User: A proline sits in a helix of my target, nuclear transport factor 2 from Cyanophyceae, right where a nanobody is modelled against it.

The target sequence: MTVIETTAIAGIVEPVIEAYFATLNAGQFEATADLFAVNGALHPPFESPVVGTEAIAAYLKAEAQGMTLYPRQGTKEPLENNRTQVNVTGKVQTPLFGVRVAWTFILQENHQIESVEVNLLASLAELANFQR

The starting nanobody, numbered sequentially rather than by an antibody scheme: EVQLVESGGGVVQPGGSLRLSCAASGSIDSINIAAWYRQAPGKQRELVALILKSGSPVSADSVKGRFTISRVNAKDTVYLQMNSLRPEDTALYYCYMLLEIGGSSKEYWGQGTLVTVSS

This is the structural model for those sequences.
């Protein structure tokens, strides 16, 4: 398979972020990890950060199989030292369930990913279903 | 001093084809990610296709099966082959490259090349 398909993220123009979602959705986890800075970090929900490109690739190979990420919209704001915070919201579909997700990316001046924090968002309806 | 030089835009009838090219001028070490974006009047700039350093291409759903991005590293050039063009493809098309120069990476954008699809 030589072509990876992606959906545009409303509100932002950040090719590195587009590549993150596209490569992860295609299962090209080494390519996803290569988007990070050398000591960059992936912060999964409810877990300790995964630091470094080798560890990130290994984590994604172990944990992200069968997931499809649907980023929908985002915003960005400048930070000190020419870094950029990019906030993306959307949905993740796993074999078992779908859940709303917020991604917070920090991009370095050189456009490598310094960190991405992944937070699960629960809609009121989703919380009600678990309680019912 | 490094610039992106875009070419290949123009006017074409629906169903026609165009090939856009984008070359990095100046001395660079390599092209990391490269991409084509487009912007129609009154709309936000949107991703059309991107290509990884490895050469793996990505295309937007809106152009699936019709547009193909490619790269030729020896020429520091990226191409967008556009087939089966439709009026909704009318836009200003921008080349993007993340260029590696002297151990650092910087993003560069082209000035845009106009593609008009009309009968």

How does this binder meet that proline?

Model: Its Tyr37 and Tyr96 rest against the target's Pro15, while its CDR2 runs along the target's N-terminal segment. All structures and binding effects here are a prediction model's plausible guesses, not measurements. Each step makes replacements in the incumbent, the best binder so far.

User: What does leucine 50 to tyrosine do, in CDR2?

Model: Predicted affinity falls sharply. Leu50 lies against the target's Glu18 and Ala19, and with tyrosine no reliable binding pose emerges. Leucine's size and nonpolar shape probably suit this helix face better than a long phenolic ring.

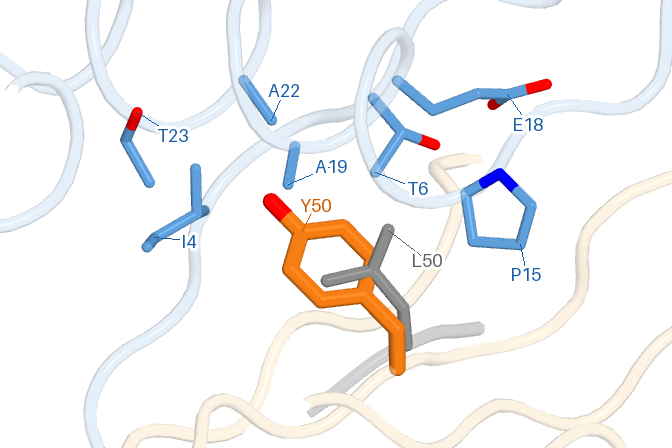
Leucine 50 to tyrosine near the target's Glu18 and Ala19, with the old side chain gray, the new orange and target residues blue. Each close-up shows one of several predicted models, with close polar atoms joined by dashes; the text goes by what most predictions agree on, which may be fewer bonds.

User: What about isoleucine 33 to phenylalanine, serine 59 to aspartate and glutamate 107 to histidine?

Model: The variant ranks lower. In CDR1, Phe33 reaches beyond the target's Val16 to Pro15, Ala19 and Leu35. Asp59 keeps its backbone hydrogen bonds, and His107 removes a negative charge near the target's Glu14. However, binder Lys64 loses its salt bridge to Glu5, and binder Leu98 leaves His111, possibly outweighing those gains.

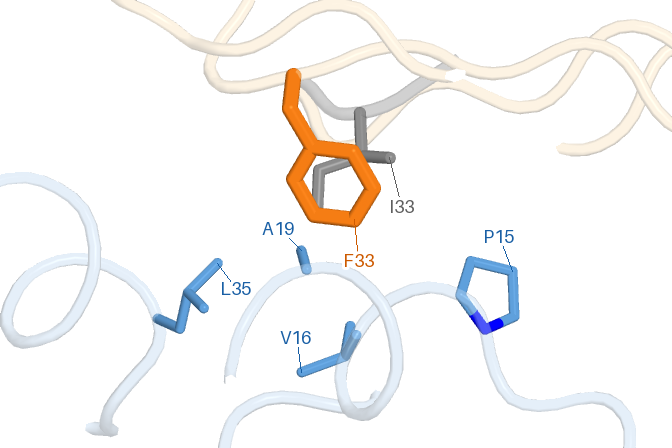
Isoleucine 33 to phenylalanine beside the target's Pro15, Val16, Ala19 and Leu35.

User: And leucine 50 to asparagine, leucine 52 to aspartate and serine 59 to tyrosine, all in CDR2?

Model: The calculation strongly disfavors them, and cannot place the binder with confidence. Leu50 covered the target's Ala19, and Leu52 grazed Ala19, Thr23 and Ala31. Polar groups may be costly on this largely nonpolar surface, though Tyr59 could contribute.

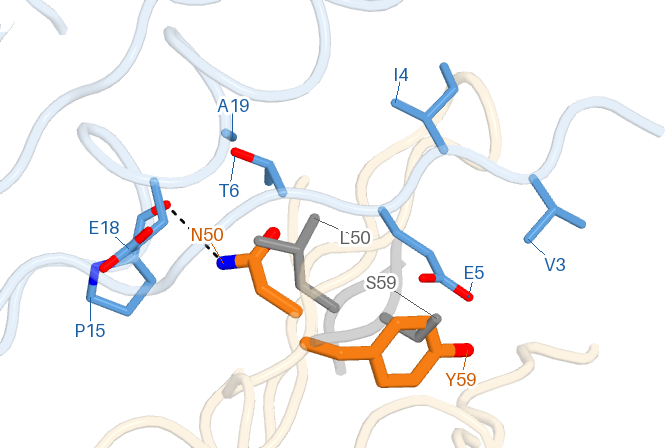
Serine 59 to tyrosine and leucine 50 to asparagine, with the target's Ile4, Thr6, Glu18 and Ala19.

User: How does tyrosine 96 to leucine fare, in CDR3?

Model: It scores below the incumbent. Leu96 still touches the target's Pro15, but the binder shifts, and its Tyr37 loses Val13 and Pro15. Aromatic rings stack well on proline, so Tyr96 may help seat the binder.

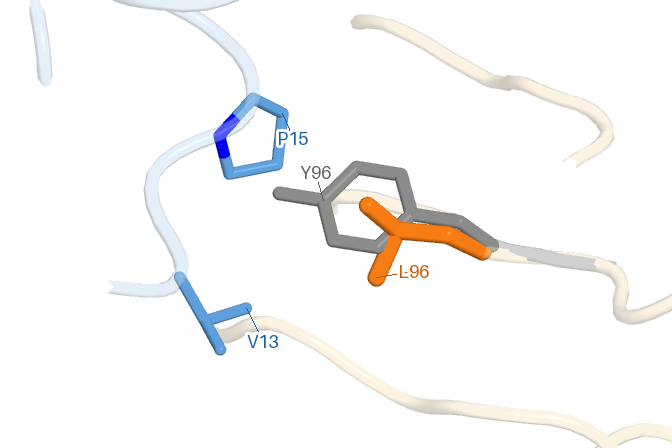
Tyrosine 96 to leucine by the target's Val13 and Pro15, with the old binder laid onto the new pose.

User: Suppose we take leucine 50 to alanine, serine 56 to arginine and leucine 98 to glutamate?

Model: That is predicted to be very damaging, and leaves no dependable pose. Alanine shortens the side chain covering the target's Ala19, arginine adds bulk near Gln28, and glutamate puts charge where Leu98 met His111. Their effects cannot be separated.

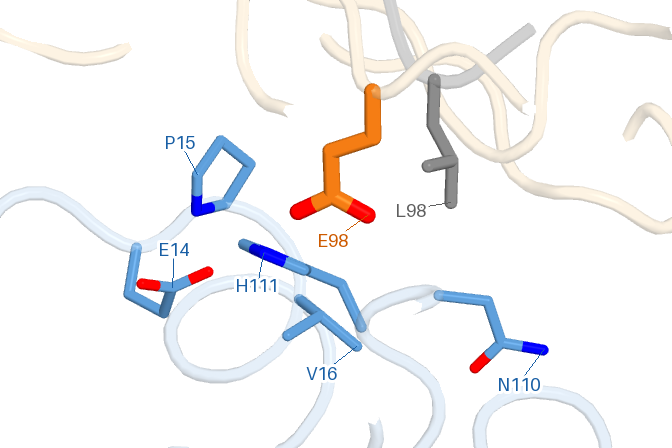
Leucine 98 to glutamate near the target's Glu14, Val16 and His111.

User: What of serine 56 to glycine, valine 58 to alanine and tyrosine 96 to leucine?

Model: This ranks far lower. Gly56 only brushes the target. Val58 touched the target's Ile4, Thr6 and Ala22, whereas alanine reaches only Ile4. That thinner packing plausibly compounds the cost of Leu96, already disfavored alone.

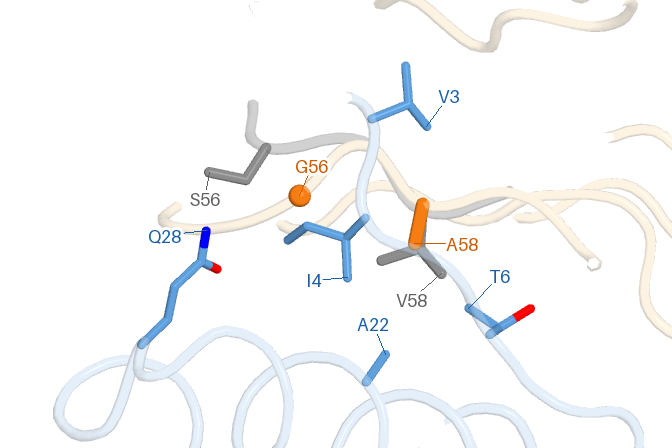
Valine 58 to alanine and serine 56 to glycine, with the target's Ile4, Thr6, Ala22 and Gln28.

User: And leucine 50 to glutamine, proline 57 to threonine and leucine 98 to proline?

Model: Predicted affinity falls steeply, and the pose becomes uncertain. The old residues lay against the target's Ala19, Val3 and His111, respectively. Glutamine brings polarity to the helix face, and Pro98 may distort the strand leading into CDR3, but neither is tested alone.

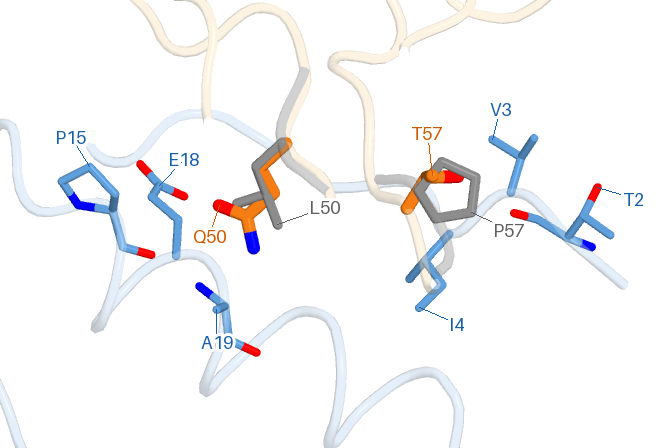
Proline 57 to threonine and leucine 50 to glutamine, laid onto the earlier pose by the target's Val3, Ile4 and Ala19.

User: What happens with isoleucine 33 to valine, serine 56 to valine and tyrosine 96 to tryptophan?

Model: The design scores well below the incumbent. Val56 gains the target's Ile4 and Trp96 stays on Pro15, but the shorter Val33 loses hold of Val16. Reach at position 33 may matter, as may ring size at 96.

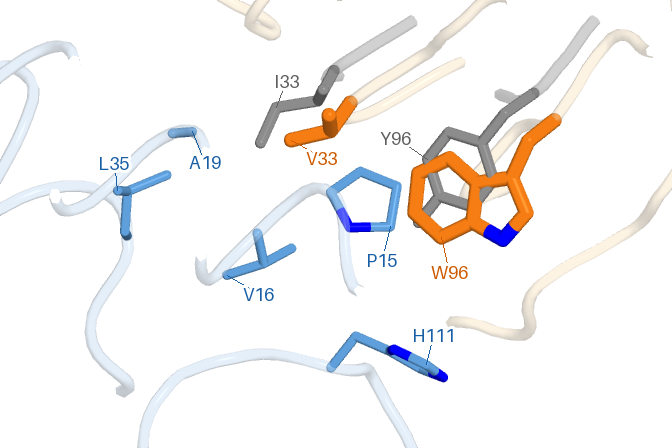
Isoleucine 33 to valine and tyrosine 96 to tryptophan, with the target's Pro15 and Val16.

User: How about proline 57 to isoleucine alone?

Model: Predicted affinity rises, making this the incumbent. Pro57 touched the target's Thr2 and Val3, with a backbone hydrogen bond to Ile4. Ile57 touches Met1 and Val3 and adds a backbone bond to Thr2, probably because it has the amide hydrogen proline lacks. Binder Tyr37 and Gln44 also gain hydrogen bonds, to Glu18 and the Ile9 backbone.

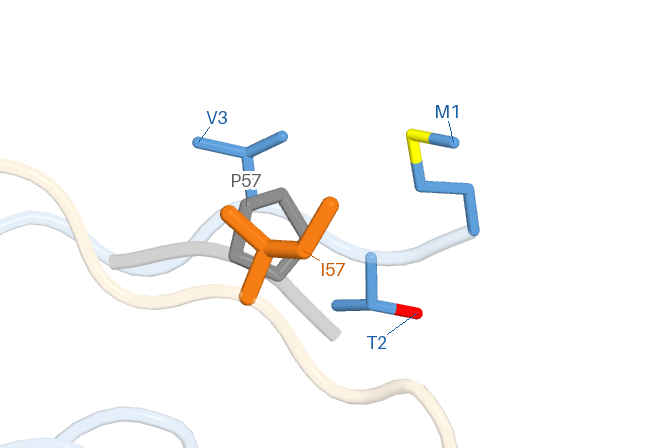
Proline 57 to isoleucine beside the target's Met1, Thr2 and Val3.

User: Now serine 54 to arginine, isoleucine 57 to proline and lysine 106 to histidine?

Model: The calculation favors this set, and all of it carries forward. Ser54 had no stable partner, but Arg54 forms salt bridges with the target's Glu30 and Asp34. Pro57 gives up the N-terminal segment, while binder Ile33, Leu50 and Leu52 gain Leu35, Ala22 and Thr23, respectively. Position 106 makes no lasting contact either way. Arginine's charge pairing is the likeliest cause, though it is not isolated.

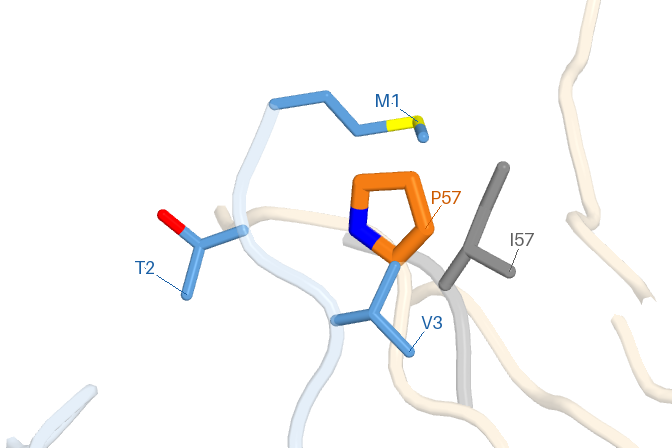
Isoleucine 57 to proline, with the target's Met1, Thr2 and Val3.

User: What about serine 56 to asparagine, leucine 98 to lysine and glutamate 107 to tryptophan?

Model: They rank much lower, without a credible pose. Ser56 made a backbone hydrogen bond with the target's Gln28, while Leu98 and Glu107 both leaned on His111. Positive charge and a bulky ring may fit poorly around that histidine.

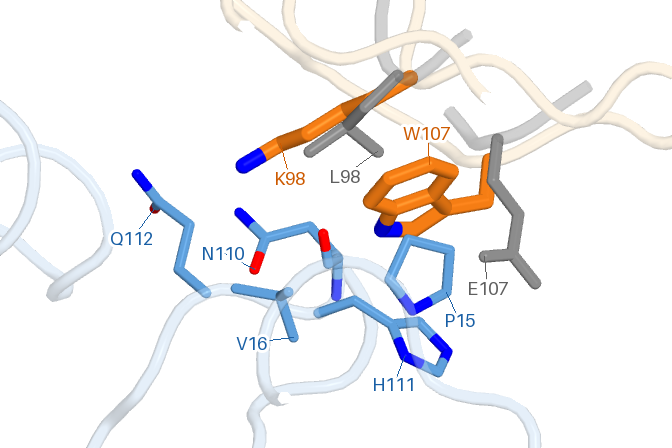
Glutamate 107 to tryptophan and leucine 98 to lysine near the target's Asn110 and His111.

User: And leucine 52 to proline, tyrosine 96 to histidine and serine 105 to glycine?

Model: These are predicted to be highly damaging. Pro52 keeps the target's Thr23 and Ala31 but misses Leu35, His96 remains on Pro15, and Gly105 nearly lets go of Asn110. Binder Ile33 also loses Val16, suggesting looser nonpolar packing overall.

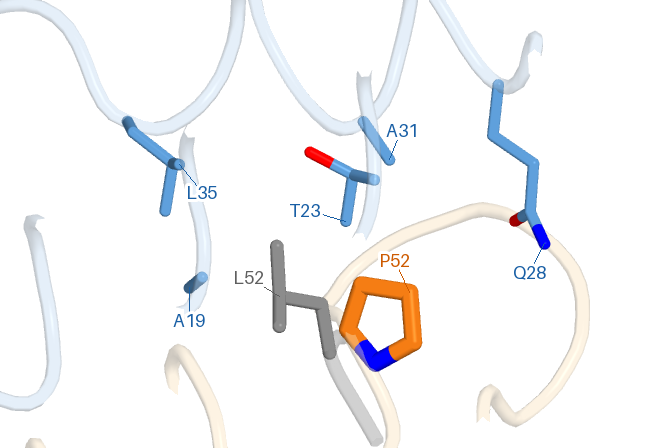
Leucine 52 to proline by the target's Thr23, Ala31 and Leu35.

User: What follows from isoleucine 33 to glycine, arginine 54 to serine and histidine 106 to lysine?

Model: Predicted affinity falls a long way, and no trustworthy pose remains. The side chains that met the target's Val16, Leu35, Glu30 and Asp34 are gone. This is the starting sequence except for Gly33, and the start does have a pose, which points to Ile33 as an anchor.

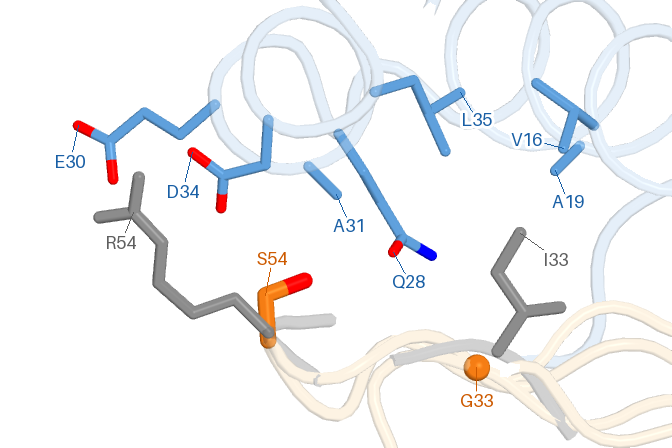
Arginine 54 to serine and isoleucine 33 to glycine, laid onto the earlier pose near the target's Val16, Glu30, Asp34 and Leu35.

User: How do isoleucine 31 to leucine, arginine 54 to serine and serine 104 to arginine compare?

Model: They score far below the incumbent. Position 31 has no stable partner before or after. Arg104, whose serine only skimmed the target's Asn110, pairs with Glu109, but Ser54 abandons Glu30 and Asp34. The new charge pairing apparently cannot make up the loss.

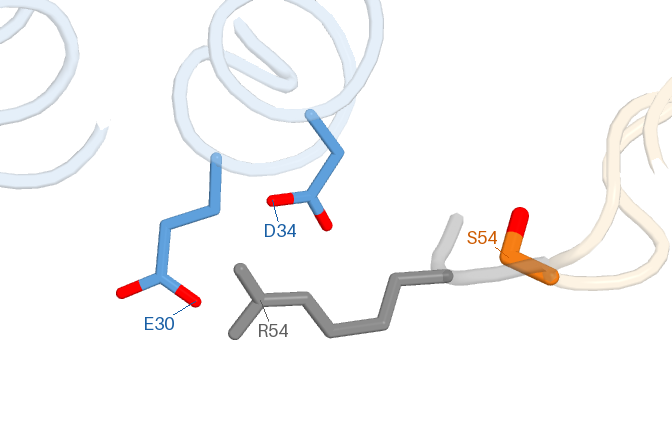
Arginine 54 to serine, with the target's Glu30 and Asp34.

User: What about tyrosine 96 to phenylalanine, leucine 98 to isoleucine and serine 105 to glycine?

Model: Conservative as they look, they are heavily disfavored by the calculation. Phe96 and Ile98 retain the target's Pro15 and His111, while Gly105 loosens on Asn110. Binder Gln44 loses hydrogen bonds to the Ile9 and Gly11 backbone. The local contacts scarcely explain so large a drop.

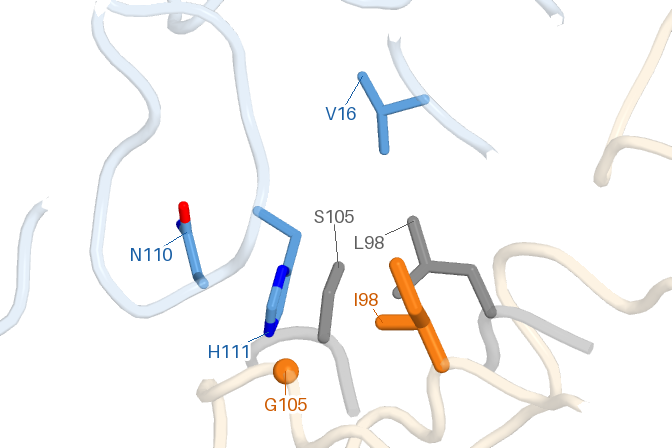
Leucine 98 to isoleucine and serine 105 to glycine near the target's Asn110 and His111.

User: And glycine 55 to proline?

Model: It ranks lower. Gly55 lightly touched the target's Gln28, and proline loses even that. So faint a contact explains little; proline may instead strain the CDR2 turn carrying Arg54.

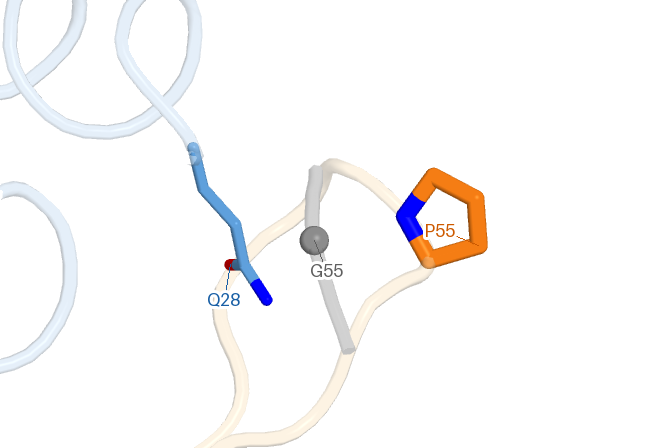
Glycine 55 to proline beside the target's Gln28.

User: Which design comes out best?

Model: The incumbent, differing from the start only by serine 54 to arginine and lysine 106 to histidine. It ranks far higher than the start, with a confidently predicted interface.

Its sequence: EVQLVESGGGVVQPGGSLRLSCAASGSIDSINIAAWYRQAPGKQRELVALILKRGSPVSADSVKGRFTISRVNAKDTVYLQMNSLRPEDTALYYCYMLLEIGGSSHEYWGQGTLVTVSS

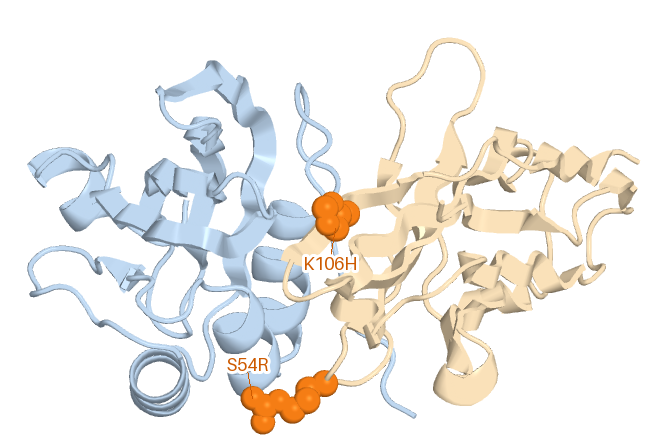
The final complex, with the target pale blue, the binder pale orange and side chains differing from the start as orange spheres.

User: So what does this target want from a binder?

Model: The predictions favor nonpolar side chains of the right reach over its helices: binder Ile33 on Val16 and Leu35, Leu50 on Ala19 and Ala22, Leu52 on Thr23, Ala31 and Leu35, and Val58 on Ala22. Around the target's Pro15 they favor aromatic Tyr37, Tyr96 and Trp109, with Leu98 against His111. At the edges, binder Arg54 answers the acidic Glu30 and Asp34, and Gln44 hydrogen bonds to the loop backbone around Gly11.

They disfavor tyrosine at binder position 50, leucine at 96, proline at 55 and, by comparison with the start, glycine at 33. Polar or charged replacements for the interface leucines also look best avoided, although that evidence comes only from combined replacements.